The target, a type II/IV secretion system protein from Sulfobacillus thermosulfidooxidans (possibly one domain of it): MTTTVSLSMWDLVDQQILSAETAYRLVTHVRQHHRLLVTGSSGTGKTTLLRALLHESLMPDQSVVIVQPLNEWPSLPGARDLRITGPLTMSTLDLVQTISPDYVIIDHEGDGSEILHAVVHHPYPGLLMTWNTGIQRDPAILKAWDLVVRCSRDVHYRRTVEIIHDMAIDNL

The starting binder, a nanobody numbered sequentially rather than by an antibody scheme: QVQLVESGGGLVQPGGRLRLSCAASGFNVGRTTMQWYRQSPGTERELVAAIFGFPSEPDYGDSVKGRFTISRDNAKTTVYLEMNSLKPEDTATYYCSAYSGGEEYWGRGTQVTVSS

Backbone model:
């Protein structure tokens, strides 16, 4: 069992995983309940980034639904959170829409286009979702997201985060 | 160890002003989200104001927008709540809180009473 210490956005900037400017853009989007897709292979820090963003954005009176394959997310201080553990299904997406939380976290290693298309038909505000592969340049998929981010490793195996699509700037 | 100590409460007339202070220790105040809550007897605790750790921006509950200002002084490791145009409904115990190391910490509170 590994004791997990949540990294803050400051920790990520201090470790040069992303620039302060990129961190500012990410947090600003999340606080506005925009929709964020975080892409990248396993082990590139997608979950770490989502936790840091939520920690810097979530007000204590707000609600969160966390959809995860295993129960690995730590407690969210002061928040009303609900954990849905297991496979991501259409009935899960319908349930989340009925709950209507302030934030939706879909921390799954999805790799099928059908699930991504299903998520775009559930237009939750404040959606933070991980995706294990790159996305196709499909206008219908891209316009569902305010921000798309890629987590990767550089040639020295250091984690990096870059914005690859920002709806406010890309003007699609 | 984390400590939060509020001060600056008191009795004030309607329309008056007060400045609350939250002296903090045991963590990096400038990089930590700090909050003010208030509670009257028989009510739920209400978020009044927050100042985020990154970026360091304020946010306010609707009932106090335009009247209250949250700020911090990193050199003094202190968070402030400037309270203007006070109303009887602002009467409450005010609590400072912080999230640090995966835990949420609270002060003991300071009483604010707005009465003529």
């Amino acid at each position: 069992m590994t004791t997990t210490v949540s990294l803050s956005m400051w920790d990520l900037v201090d470790q040069q995983i992303l620039s302060a400017e990129t961190a500012y853009r990410l947090v600003t989007h999340v606080r506005q309940h925009h929709r964020l897709l975080v892409t990248g292979s396993s082990g590139t820090g997608k979950t770490t980034l989502l936790r840091a963003l939520l920690h810097e954005s979530l007000m204590p009176d707000q609600s969160v639904v966390i959809v995860q394959p295993l129960n690995e997310w730590p407690s969210l201080p002061g928040a009303r959170d609900l954990r849905i553990t297991g496979p991501l299904t259409m009935s899960t997406l319908d349930l989340v829409q009925t709950i209507s939380p302030d934030y939706v976290i879909i921390d799954h290693e999805g790799d099928g286009s059908e699930i991504l298309h299903a998520v775009v038909h559930h237009p939750y505000p404040g959606l933070l979702m991980t995706w294990n592969t790159g996305i196709q340049r499909d206008p219908a998929i891209l316009k569902a997201w305010d921000l798309v981010v890629r987590c990767s490793r550089d040639v020295h195996y250091r984690r990096t985060v870059e914005i690859i699509h920002d709806m406010a700037i890309d003007n699609l | 160890q984390v400590q939060l100590v509020e001060s600056g409460g008191g009795l004030v007339q309607p329309g008056g002003r007060l400045r609350l202070s939250c002296a903090a220790s045991g963590f990096n105040v400038g990089r930590t989200t700090m909050q003010w809550y208030r509670q009257s007897p028989g009510t739920e605790r209400e978020l009044v104001a927050a100042i985020f750790g990154f970026p360091s921006e304020p946010d306010y509950g609707d009932s106090v927008k335009g009247r209250f200002t949250i700020s911090r002084d990193n050199a003094k490791t202190t968070v402030y709540l400037e309270m203007n145009s006070l109303k009887p409904e602002d009467t409450a115990t005010y609590y400072c809180s912080a999230y640090s190391g995966g835990e949420e910490y609270w002060g003991r509170g300071t009483q604010v009473t707005v009465s003529s």

The site combines a helical face, where target M9, W10, A23, Y24 and V27 offer nonpolar surface beside R31 and E56, with loops carrying M59, P60 and P77. The binder's CDR2 lays F54 and P55 on the helices and F52 against target R31 and M59, while CDR1 reaches W10 and D14, and CDR3 meets H55 and P77. All structures and binding effects here are computed, not measured.

The first step makes four swaps: T33N in CDR1, and F54M, P55V and S56D in CDR2. With these in place, the binder is predicted to outbind the starting design. N33 hydrogen bonds to the backbone of target E56, which threonine only grazed. M54 keeps the ring's nonpolar partners and adds target V27, V55 adds target R31, and D56 merely brushes Y24. No single swap can take the credit, and all four carry forward as the current lead.

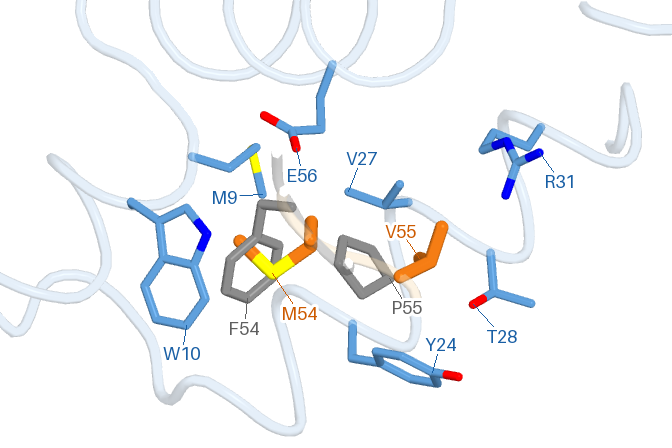
F54M and P55V beside target W10, Y24, V27 and R31, with old side chains gray, new ones orange and target residues blue. The close-ups each come from a single predicted structure, whose polar contacts are dashed; the discussion ignores those that don't recur across predictions.

When D59P is introduced into CDR2, modelled binding is greatly weakened. The aspartate only skims target R31 and M59, yet the variant has no reliable pose. Such light contacts hardly explain the loss; proline may distort the backbone, or the charge may matter.

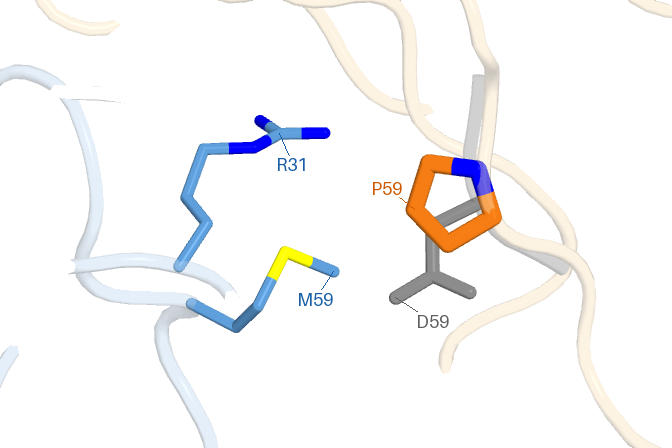
D59P near target R31 and M59.

Following Q35M, M54Y, G102F and E104V, spread over all three CDRs, the binder is expected to hold about as tightly as the current lead. Y54 hydrogen bonds to the backbone of target A20 but gives up M9 and V27. M35 and V104 settle against target P60, and F102 finds L54, H55 and L76, while binder Y99 leaves P77. The extra contacts bring no net gain, and the swaps are dropped.

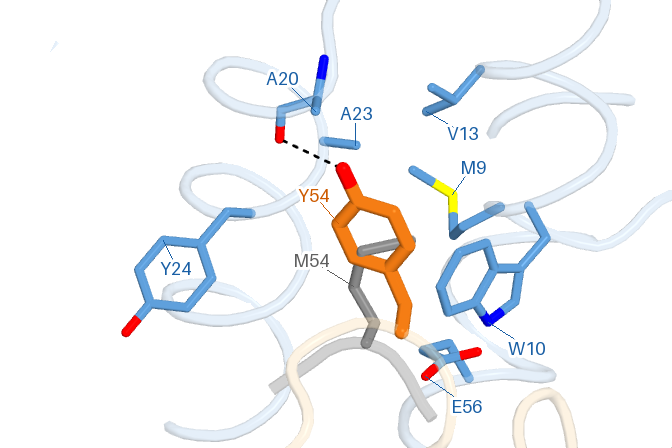
M54Y among target W10, V13, A20, A23 and Y24.

Next comes M54E, and this binder is computed to bind far more weakly. Methionine lies among target M9, W10, A23, Y24 and V27, whereas the glutamate variant cannot be placed with confidence. The likely cost is burying a charge in a greasy pocket.

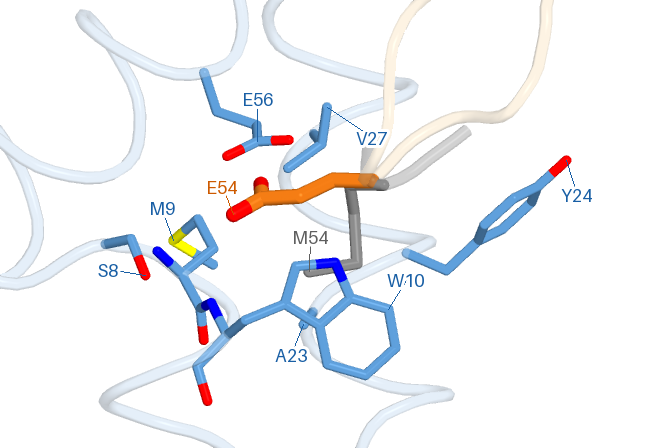
M54E laid onto the earlier pose, among target M9, W10, A23, Y24 and V27.

Here's my read on Y99L in CDR3: probably no real difference in predicted affinity. Tyrosine rests on target P77 and hydrogen bonds to its backbone, while leucine makes only glancing contact with H55 and P77. Neither ring nor hydroxyl seems essential, though the current lead keeps Y99.

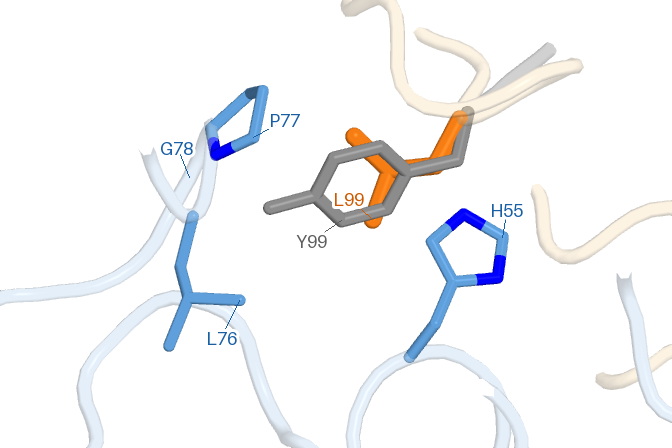
Y99L beside target H55, L76, P77 and G78.

If G53A is introduced into CDR2, binding is predicted to improve greatly. Glycine's backbone hydrogen bond to target W10 goes, and alanine scarcely touches W10 or E56. Elsewhere, binder R31 gains a backbone hydrogen bond to W10, F52 meets target S57 and framework L47 reaches target D61, although a few other contacts lapse. I suspect the methyl group steadies a favorable loop conformation. A53 joins the current lead.

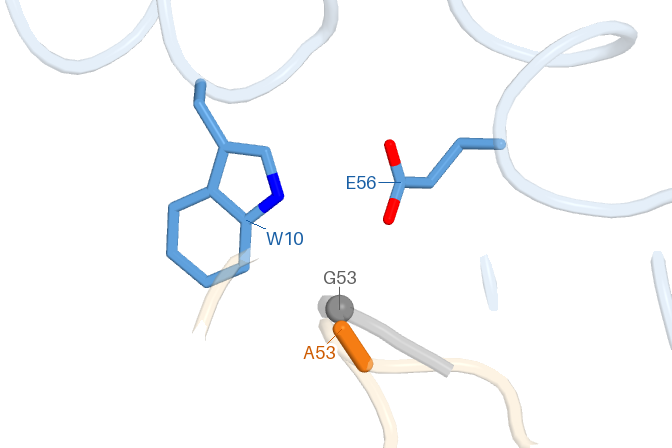
G53A near target W10 and E56.

With F52E in place, modelled binding falls far below that of the current lead. This CDR2 ring lies against target R31, S57, L58 and M59, and glutamate leaves no dependable pose. A possible charge pair with the arginine apparently cannot replace that broad packing.

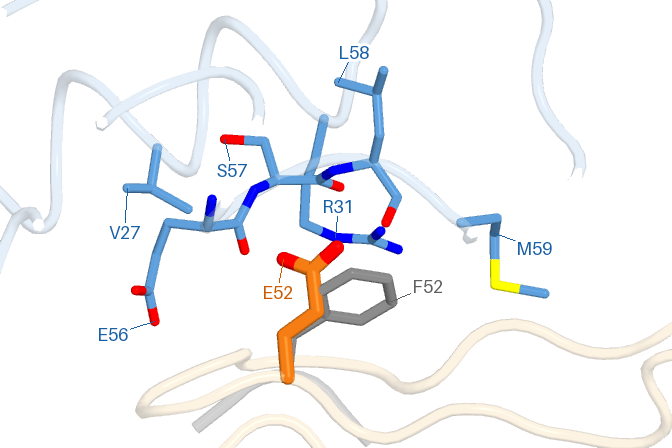
F52E laid onto the earlier pose, beside target R31, S57, L58 and M59.

When D59R is introduced, predicted binding drops sharply. In the current lead, D59 now forms a salt bridge with target R31 and leans on target M59. The arginine variant finds no convincing pose, plausibly because attraction has become repulsion.

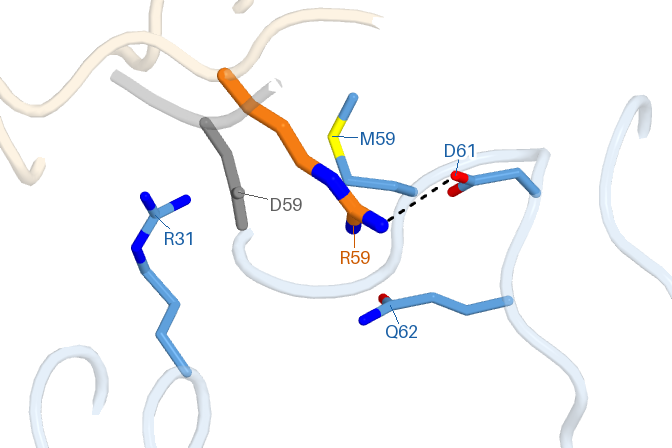
D59R near target R31, M59, D61 and Q62.

Following Y99N, the binder is expected to bind less tightly. Tyrosine's packing against target H55 dwindles to a light touch, and binder F52 loses target S57. Leucine also made little contact but was tolerated in an earlier lead, so nonpolar bulk may be what counts here.

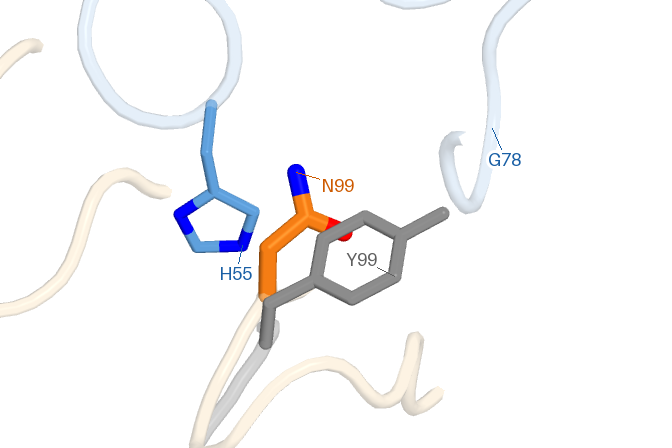
Y99N beside target H55 and G78.

The next step, V55T in CDR2, gives a binder computed to bind more weakly. Both side chains sit against target Y24 and V27, so the contacts alone do not explain it. Threonine has nearly valine's shape, which points to the cost of putting a hydroxyl on a nonpolar surface.

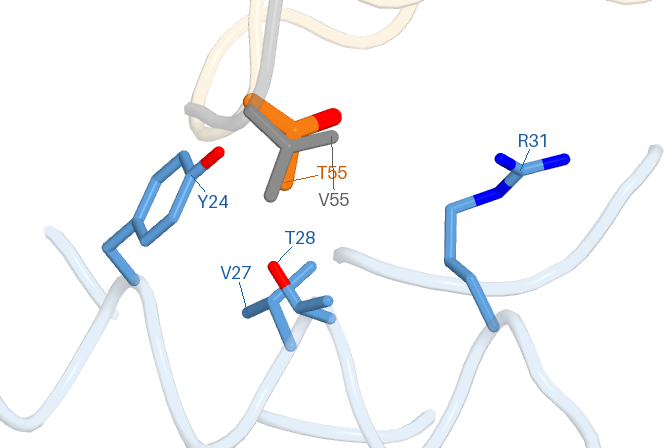
V55T beside target Y24, V27, T28 and R31.

My read on V29F in CDR1 is a probable gain in predicted affinity. Neither residue makes lasting contact with the target, so the interface offers no explanation. The larger side chain might brace CDR1 from within the nanobody. F29 is carried forward.

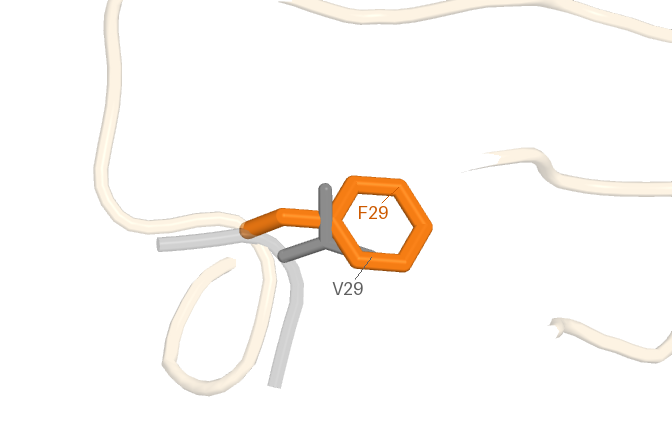
V29F, with no target residue close enough to draw.

If M54F restores the original ring, binding is predicted to weaken. Phenylalanine keeps methionine's partners and adds target V13. However, binder N33 shifts its hydrogen bond from the backbone of target E56 to that of H55, and binder Q35 loses target P60. This isolates one of the first step's swaps, in a later background, and suggests that flexible methionine fills the pocket with less disturbance to its neighbors. M54 stays.

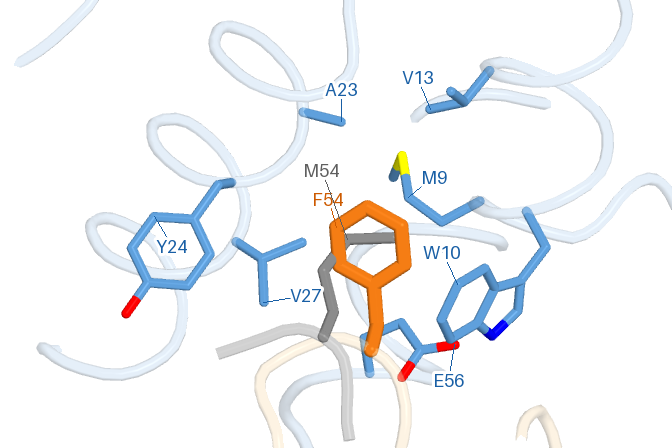
M54F among target M9, W10, V13, A23, V27 and E56.

With R31V, N33Y, D59A and Y99L together, the binder is predicted to bind far more weakly than the current lead. The swaps remove both salt-bridging side chains, R31 (to target D14) and D59 (to target R31), along with the asparagine that bonds to target E56, and no trustworthy pose remains. Y99L was tolerated earlier, so I suspect the other three, but cannot separate them.

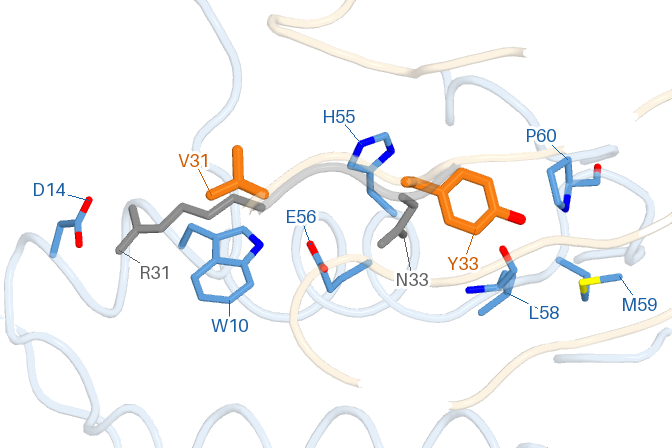
N33Y and R31V laid onto the earlier pose, near target W10, D14, H55 and E56.

When F52I is introduced, computed binding is much weakened. Of the ring's partners, isoleucine retains only target R31, and binder Q35 and L47 lose target P60 and D61 respectively. Being hydrophobic is apparently not enough; a shorter, branched side chain seems unable to span this surface.

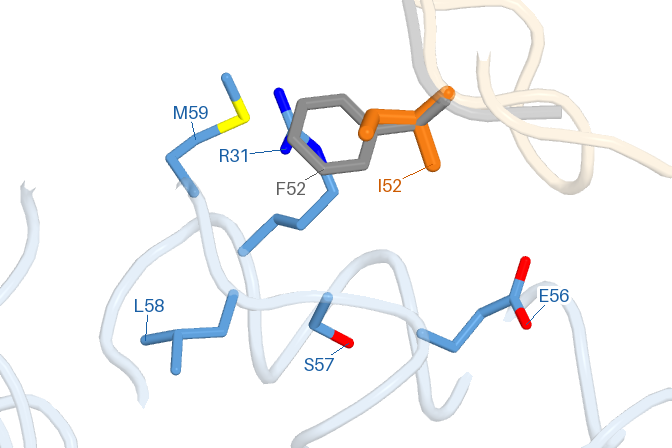
F52I beside target R31, S57, L58 and M59.

Following F52K, the binder is expected to bind far less tightly. Lysine trades the ring's packing for hydrogen bonds to the backbone of target H55 and L58 and contact with E56. The whole pose shifts, and although other hydrogen bonds form, binder R31 loses its backbone bond to W10 and Q35 leaves P60. The new polar contacts seem a poor substitute for the ring, and F52 stays.

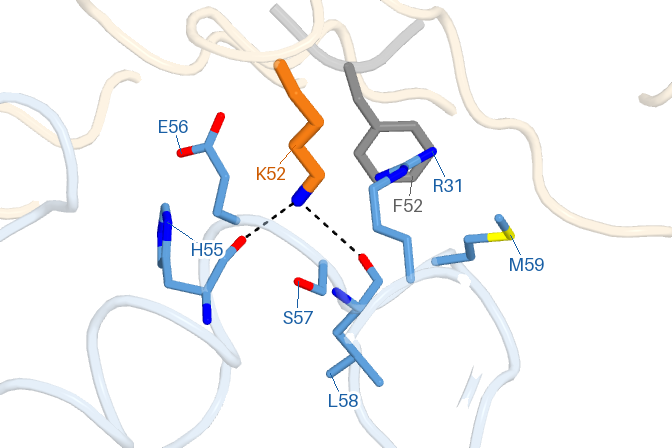
F52K among target R31, H55, E56, L58 and M59.

The best design carries V29F, T33N, G53A, F54M, P55V and S56D. It has a confidently modelled interface and is predicted to bind far better than the start.

Its sequence: QVQLVESGGGLVQPGGRLRLSCAASGFNFGRTNMQWYRQSPGTERELVAAIFAMVDEPDYGDSVKGRFTISRDNAKTTVYLEMNSLKPEDTATYYCSAYSGGEEYWGRGTQVTVSS

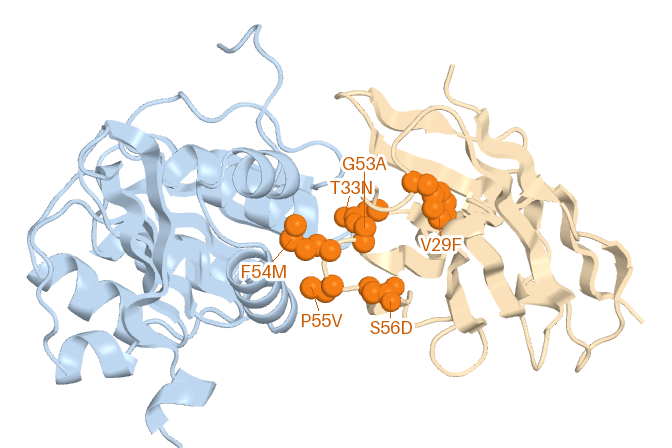
The final complex, with the target pale blue, the binder pale orange and side chains that differ from the start as orange spheres.

For this target, the predictions favor an interface built on CDR2: phenylalanine at 52 across target R31 and S57 to M59, methionine at 54 in the pocket by M9 and W10, and nonpolar valine at 55 against Y24 and V27. Around that core, binder E57 and D59 pair with target R31, binder R31 engages W10 and D14, and N33 bonds to the backbone of target E56. Alanine at 53 and phenylalanine at 29 help with little or no direct contact, perhaps by shaping the loops, and position 99 accepts tyrosine or leucine. The predictions argue against charge or isoleucine at 52, glutamate or a return to phenylalanine at 54, small polar residues at 55 or 99, and proline or arginine at 59.